A nanobody against a cyanobacterial addiction module antidote protein

The binder, a nanobody, covers a largely helical surface and an adjoining loop on an addiction module antidote protein from Cyanophyceae, where oily and aromatic side chains lie among acidic ones. Every structure and binding outcome described here is computed, not measured.

Target, possibly one domain of the protein: MSKKLRNHDEVVFEQLLNPEMAKAYLDVALEEYEQDGDLGFFLEALRNVVEARSGMTSLAEKTGLNRQNLYRVLSPEGNPELRTISLILHHLGYRLSVQPIQS

Starting nanobody: QVQLVESGGGLVQAGASLRLSCAASGSFYDIKFAIMGWYRQAPGKQRELVAAILYGSDVTNYADSVKGRFTISRDRAKNMVYLQMNSLKPEDTAVYYCNFLDSRKKGMGGSWGQGTQVTVSS

In silico complex, binder last:
Amino acid sequence: MSKKLRNHDEVVFEQLLNPEMAKAYLDVALEEYEQDGDLGFFLEALRNVVEARSGMTSLAEKTGLNRQNLYRVLSPEGNPELRTISLILHHLGYRLSVQPIQS
Amino acid sequence: QVQLVESGGGLVQAGASLRLSCAASGSFYDIKFAIMGWYRQAPGKQRELVAAILYGSDVTNYADSVKGRFTISRDRAKNMVYLQMNSLKPEDTAVYYCNFLDSRKKGMGGSWGQGTQVTVSS
Repeated sequence: MSKKLRNHDEVVFEQLLNPEMAKAYLDVALEEYEQDGDLGFFLEALRNVVEARSGMTSLAEKTGLNRQNLYRVLSPEGNPELRTISLILHHLGYRLSVQPIQS
Repeated sequence: QVQLVESGGGLVQAGASLRLSCAASGSFYDIKFAIMGWYRQAPGKQRELVAAILYGSDVTNYADSVKGRFTISRDRAKNMVYLQMNSLKPEDTAVYYCNFLDSRKKGMGGSWGQGTQVTVSS
């Protein structure tokens, strides 16, 4: 019986509870989206942060969105509206902003 | 299929320093999305965070018990992370494990190394 394996994995997953680590993680995902257009990876990263914190059920309750829809739009094949992304980020304590493109 | 090899552990006196190394190899998508870090486990205790770094940035996270004494760093060219451990105390005695959390994997705890023993005598 793997009595303590879940505890090992839980301790690692807690990195996404750290606000600075979670922000950096999402920023890396957004930078990759900017370069290659891979929206699916960003959606997966966002889902991982939601799951680490409050979970999808709480997100659905707080945003008023259907839970089934949230799983669909945060899948690799999802294409959520900008307002949906904004609502999810707000729930996580983040907001959208723009940065100049400068190399 | 990430393989992690820890090194640098040993038996030292209180107040001494050690430097742990972790080499990542094998199949991973993009290391810059990895959260790599050091965790430790003393006998009969749960595995706990020591220090972690998002490989693609300078963002780190330290356990309160090691702040100011331990420093995590990485070598971007070599897929390596390091833990510089200064002012070691007997309570730092544990097996130290490297972890590689691939940010593209949903909800999984990542890959673990086999661990390296650090023993600090008084």

Numbering runs sequentially along each chain, not by an antibody scheme. Mutations are always in the binder, and residues written like Phe41 are the target's unless assigned to the binder. Each round builds on the baseline, the best design so far.

What comes of mutating isoleucine 35 to phenylalanine and valine 59 to aspartate? The CDR1 isoleucine rests on Gln15 and Met21, the CDR2 valine on Glu20, Met21 and Ala24.

Prediction: The design is less likely to bind, by the model, and the baseline stays. No reliable pose emerges. The ring may be too large, or Glu20 may repel the aspartate.

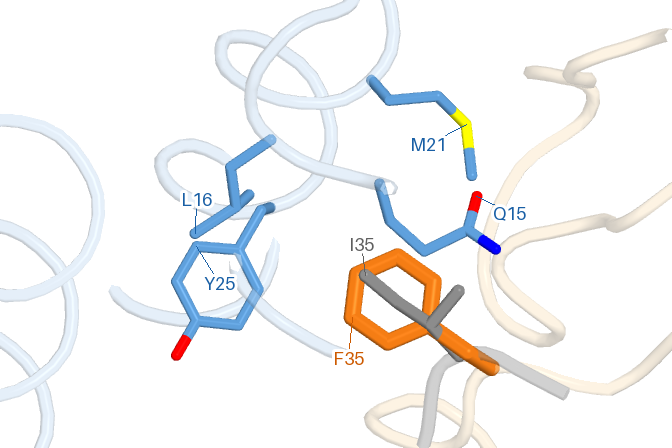
Isoleucine 35 to phenylalanine near Gln15 and Met21, with the old side chain gray, the new one orange and target residues blue. Throughout, dashed lines are the polar contacts of just the one model drawn; only those that persist from model to model count as bonds in the text.

What if CDR3 takes serine 103 to glutamine, lysine 106 to tyrosine and glycine 110 to glutamine? The serine's backbone hydrogen-bonds to Tyr25 and Asn48, the lysine sits near the like-charged Arg47, and the glycine has no steady partner.

Prediction: The modelled interaction gets stronger, making this the baseline. Glutamine 103 hydrogen-bonds to Tyr25 and reaches Phe41 and Ala45, the tyrosine meets Pro76, and glutamine 110 hydrogen-bonds to His8. Longer reach and relief of charge repulsion may both contribute.

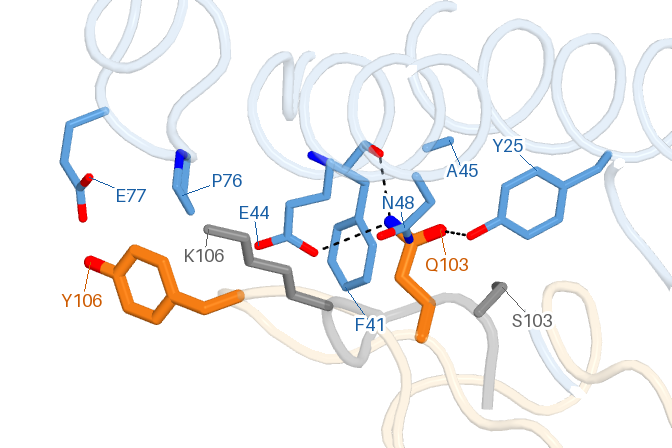
Serine 103 to glutamine and lysine 106 to tyrosine, with Tyr25, Phe41, Ala45 and Pro76.

How do leucine 54 to phenylalanine and arginine 104 to alanine fare? The CDR2 leucine lies against Ala24 and Val28, while the arginine grazes Glu44.

Prediction: The pair is predicted to be deleterious and is dropped. The ring adds Met21 and Tyr25, and the alanine brushes Phe41, but the binder's Ile35 loses Met21. The ring may be displacing its neighbor.

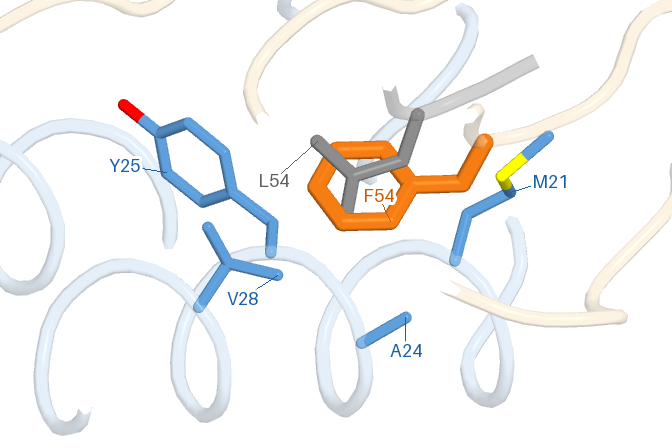
Leucine 54 to phenylalanine, with Met21, Ala24, Tyr25 and Val28.

What about phenylalanine 33 to isoleucine, isoleucine 35 to valine and valine 59 to leucine? The CDR1 phenylalanine covers Val28, Glu32 and Phe41, while the other two share Met21.

Prediction: The modelled interaction weakens, so the baseline stands. Isoleucine 33 fits against Tyr25, Val28, Ala29 and Phe41, and leucine 59 keeps the valine's partners. Position 35 loses Met21 and the binder's Asn61 loses its hydrogen bond to Asn18, suggesting a poorer fit on that side.

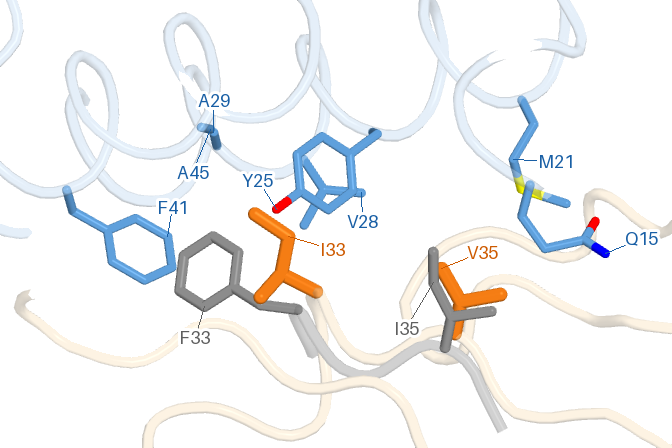
Phenylalanine 33 to isoleucine and isoleucine 35 to valine, with Gln15, Met21, Tyr25, Val28 and Phe41.

What follows from tyrosine 29 to tryptophan, lysine 32 to arginine and lysine 105 to arginine? The tyrosine touches Phe41, lysine 32 pairs with Glu32, and lysine 105 lies on Pro76.

Prediction: Binding becomes less likely, by the model, and none is kept. The pose shifts: arginines 32 and 105 form salt bridges with Glu31 and Glu44, but the tryptophan finds no steady partner and the binder's Gln103 loses its bond to Tyr25. The bridges apparently fail to compensate.

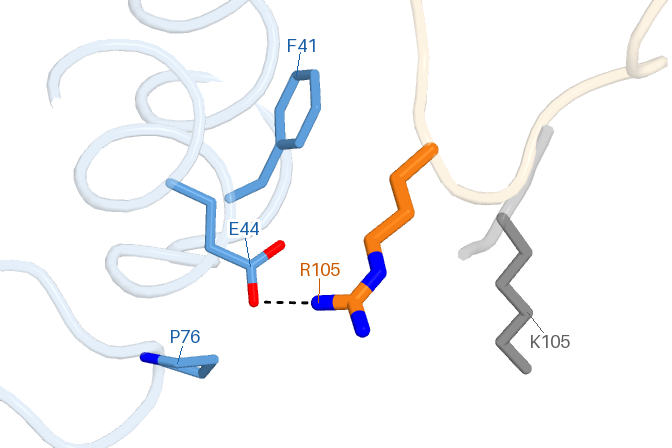
Lysine 105 to arginine near Phe41, Glu44 and Pro76, with the old binder laid onto the new pose.

Suppose the mutations are leucine 54 to isoleucine, valine 59 to leucine and glycine 107 to lysine? The leucine and valine flank Ala24, and the glycine makes no lasting contact.

Prediction: The modelled interaction gets much weaker, and the baseline holds. Isoleucine 54 trades Val28 for Met21 and Tyr25, leucine 59 retains only Ala24, and the lysine finds no partner. CDR2 may be sensitive to shape even among similar oily residues.

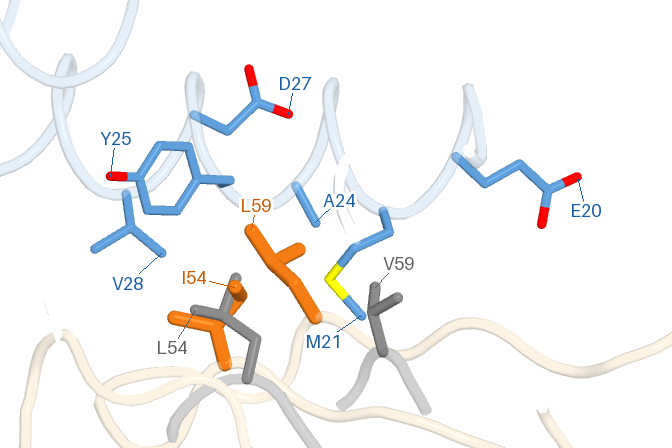
Leucine 54 to isoleucine and valine 59 to leucine, with Glu20, Met21, Ala24, Tyr25 and Val28.

What happens with tyrosine 29 to serine, isoleucine 35 to valine and valine 59 to tyrosine? The old residues touch, in turn, Phe41; Gln15 and Met21; and Glu20, Met21 and Ala24.

Prediction: This set is predicted to be deleterious and is discarded. Valine 35 keeps its partners and tyrosine 59 adds a hydrogen bond to Glu20. However, the serine leaves Phe41 and the binder's Gln110 loses its bond to His8, which may outweigh the gain.

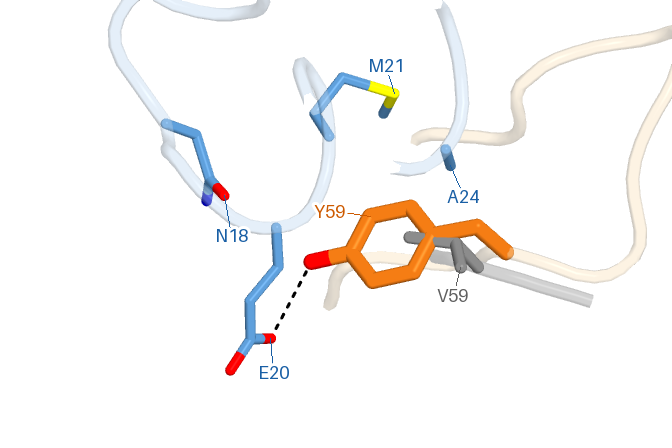
Valine 59 to tyrosine, with Glu20, Met21 and Ala24.

How does the model respond to phenylalanine 33 to isoleucine with methionine 36 to valine? The ring contacts Val28, Glu32 and Phe41, and the methionine has no steady target contact.

Prediction: The design is more likely to bind, by the model, and becomes the baseline. The isoleucine leaves Glu32 and gains Tyr25 and Ala29, plausibly a better match for an oily branched chain. Valine 36 stays off the target, though it could help indirectly.

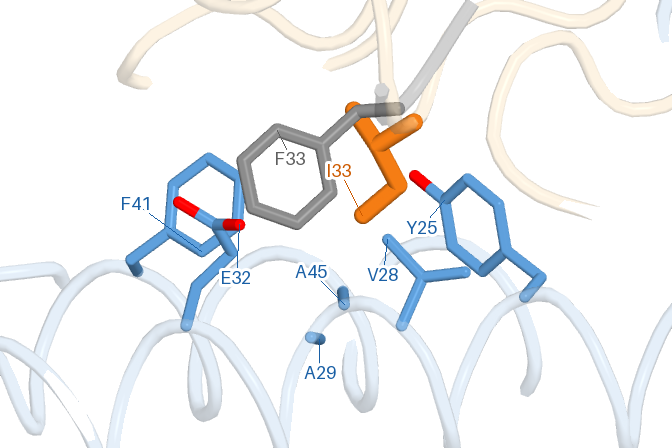
Phenylalanine 33 to isoleucine, with Tyr25, Val28, Ala29, Glu32 and Phe41.

What of glycine 56 to glutamine, aspartate 102 to alanine and arginine 104 to serine? The glycine skims Val28, the aspartate has no steady partner, and the arginine grazes Glu44.

Prediction: Together they are predicted to be beneficial and are carried forward. The glutamine settles on Val28, the alanine stays clear, and the serine brushes Phe41 and Glu44. The binder's Asp30 also no longer sits near Glu32, so added packing and reduced repulsion are both possible reasons.

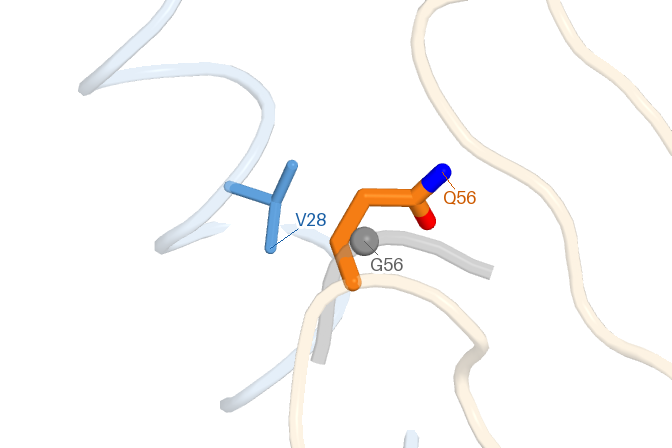
Glycine 56 to glutamine, with Val28.

Where do lysine 32 to methionine and serine 104 to phenylalanine lead? The lysine now leans on Glu32 and Phe41, while the serine lightly touches Phe41 and Glu44.

Prediction: The modelled interaction gets weaker, leaving the baseline unchanged. Methionine keeps the lysine's partners without its charge, and the ring only skims Phe41. The binder's Gln103 loses Glu44, Ala45 and its bond to the Phe41 backbone, perhaps disturbed by the bulk next door.

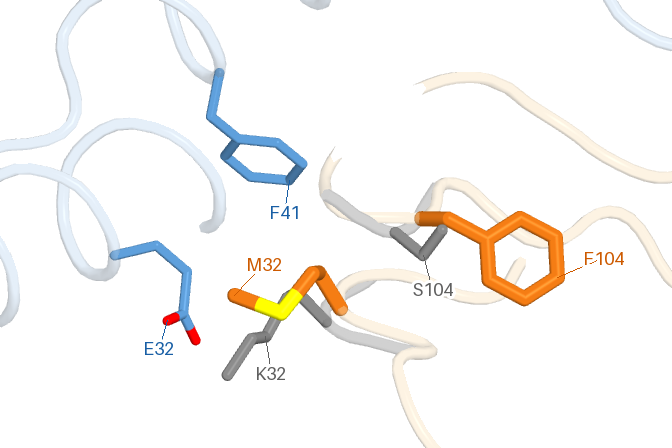
Lysine 32 to methionine and serine 104 to phenylalanine, with Glu32 and Phe41.

What results from leucine 54 to glycine, serine 57 to tryptophan and serine 104 to tryptophan? The leucine rests on Ala24, serine 57 just reaches it, and serine 104 brushes Phe41 and Glu44.

Prediction: By the model, this design is less likely to bind, and it is set aside. Tryptophan 57 spreads over Met21, Ala24, Tyr25 and Val28, but the glycine and tryptophan 104 hardly engage. The binder's Gln103 again loses its bond to the Phe41 backbone, a possible cost.

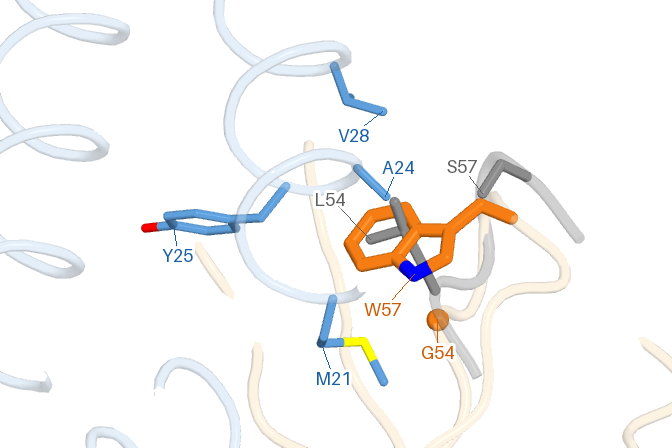
Serine 57 to tryptophan and leucine 54 to glycine, with Met21, Ala24, Tyr25 and Val28.

And leucine 54 to arginine with serine 104 to leucine? The leucine sits on Ala24, and the serine is at the fringe of Phe41 and Glu44.

Prediction: The pair is predicted to be strongly deleterious and is not adopted. The model finds no dependable pose. Burying a charge on the oily patch around Ala24 is a plausible cause, though position 104 may share responsibility.

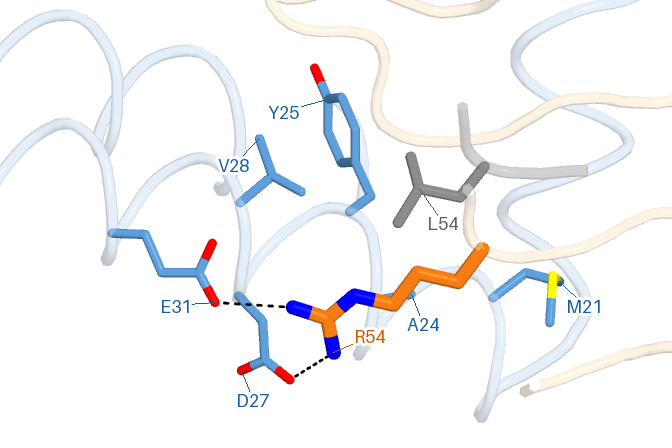
Leucine 54 to arginine, with Met21, Ala24, Tyr25 and Val28.

How about isoleucine 35 to valine, leucine 54 to phenylalanine and glycine 107 to histidine? The isoleucine contacts Gln15 and Met21, the leucine Ala24, and the glycine, faintly, Glu44.

Prediction: The design is far less likely to bind, by the model, so the baseline remains. The ring adds Met21 and Tyr25, the valine nearly loses its partners, and the histidine finds none. The binder's Gln103 slips from Glu44 and the Phe41 backbone, suggesting that added bulk unsettles the fit.

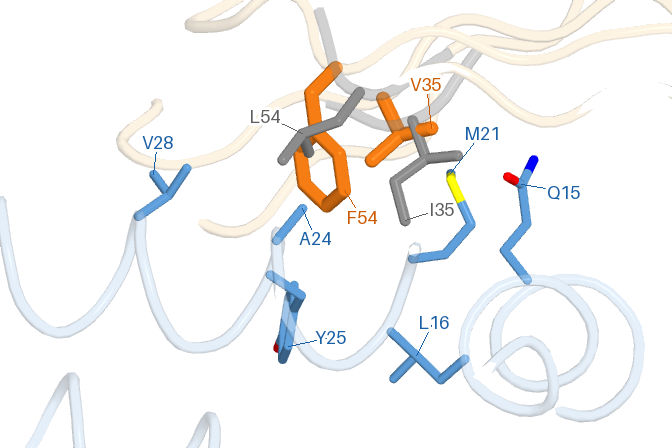
Leucine 54 to phenylalanine and isoleucine 35 to valine, with Gln15, Met21, Ala24 and Tyr25.

What do isoleucine 33 to valine and glutamine 103 to lysine do? The isoleucine touches Tyr25, Val28, Ala29 and Phe41, and the glutamine hydrogen-bonds to Tyr25 and the Phe41 backbone.

Prediction: The modelled interaction weakens, and neither is retained. The valine falls short of Ala29, while the lysine gives up those hydrogen bonds for a salt bridge with Glu44, seemingly a poor exchange.

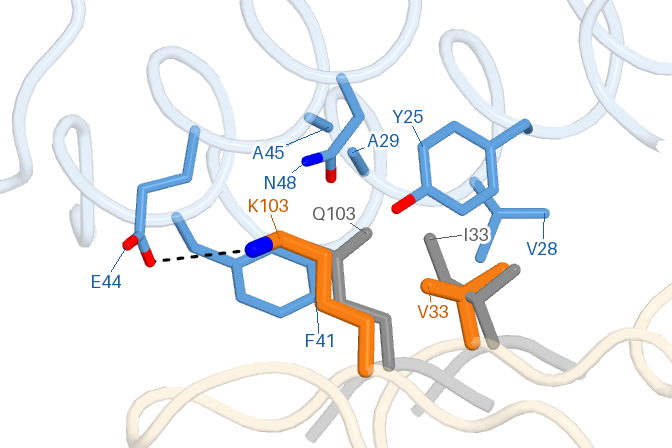
Glutamine 103 to lysine and isoleucine 33 to valine, with Tyr25, Ala29, Phe41 and Glu44.

What if the mutations are isoleucine 33 to leucine, isoleucine 35 to valine and glutamine 110 to glutamate? The isoleucines cover patches including Ala29 and Met21, respectively, and the glutamine touches Val11 and hydrogen-bonds to the Val12 backbone.

Prediction: The combination is predicted to be deleterious, and the baseline persists. The leucine misses Ala29, the valine swaps Met21 for Tyr25, and the glutamate touches only His8. Glutamate cannot donate a side-chain hydrogen bond, which may explain the lost link to Val12.

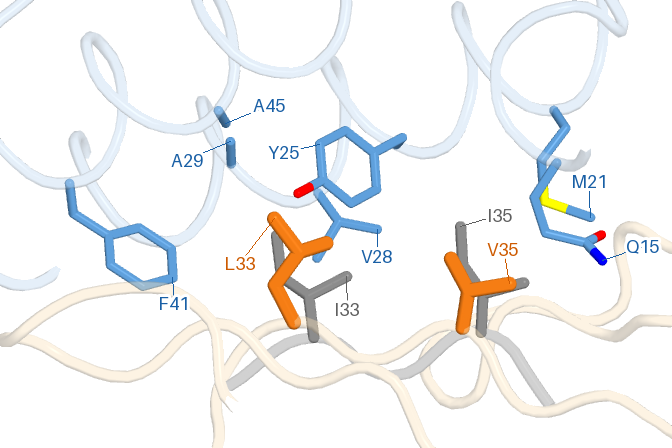
Isoleucine 33 to leucine and isoleucine 35 to valine, with Gln15, Met21, Tyr25 and Ala29.

How do isoleucine 35 to valine and methionine 108 to threonine play out? The isoleucine lies on Gln15 and Met21, the CDR3 methionine on Glu44 and Asn48.

Prediction: The modelled interaction gets stronger, and both enter the baseline. The threonine hydrogen-bonds to Glu44 and Asn48, polar partners suited to its hydroxyl. The valine keeps its predecessor's contacts, adds Tyr25 and bonds to Gln15 through its backbone. Since it also appears in weaker designs, its value probably depends on its companions.

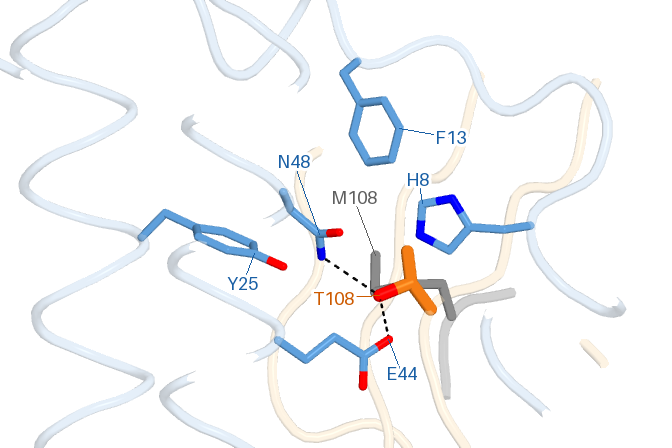
Methionine 108 to threonine, with Tyr25, Glu44 and Asn48.

That design is the overall best, with a confidently modelled interface, and is predicted to be far more likely to bind than the start.

Final nanobody: QVQLVESGGGLVQAGASLRLSCAASGSFYDIKIAVVGWYRQAPGKQRELVAAILYQSDVTNYADSVKGRFTISRDRAKNMVYLQMNSLKPEDTAVYYCNFLAQSKYGTGQSWGQGTQVTVSS

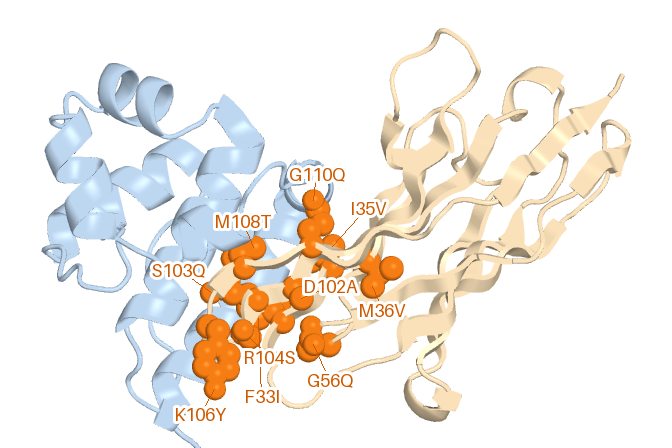
The final complex, with the target pale blue, the binder pale orange and side chains that differ from the start as orange spheres.

So what does this target want from a binder? Although no mutation was tested alone, the predictions favor moderately sized oily side chains along the helix from Met21 to Ala29: isoleucine at binder position 33, valine or isoleucine at 35, leucine at 54 and valine at 59, with glutamine 56 resting on Val28. In CDR3 they favor neutral hydrogen-bonding residues: glutamine 103 for Tyr25 and the Phe41 backbone, threonine 108 for Glu44 and Asn48, and glutamine 110 for the Val12 backbone. The binder's Tyr39, Asn99 and Leu101 surround Gln15.

The predictions disfavor replacing leucine 54 or valine 59, putting large oily groups at 104, enlarging glycine 107, and trading the glutamines' hydrogen bonds for charge. A new salt bridge or a broad aromatic contact often accompanies a weaker modelled interaction, so each is best weighed against what its neighbors lose.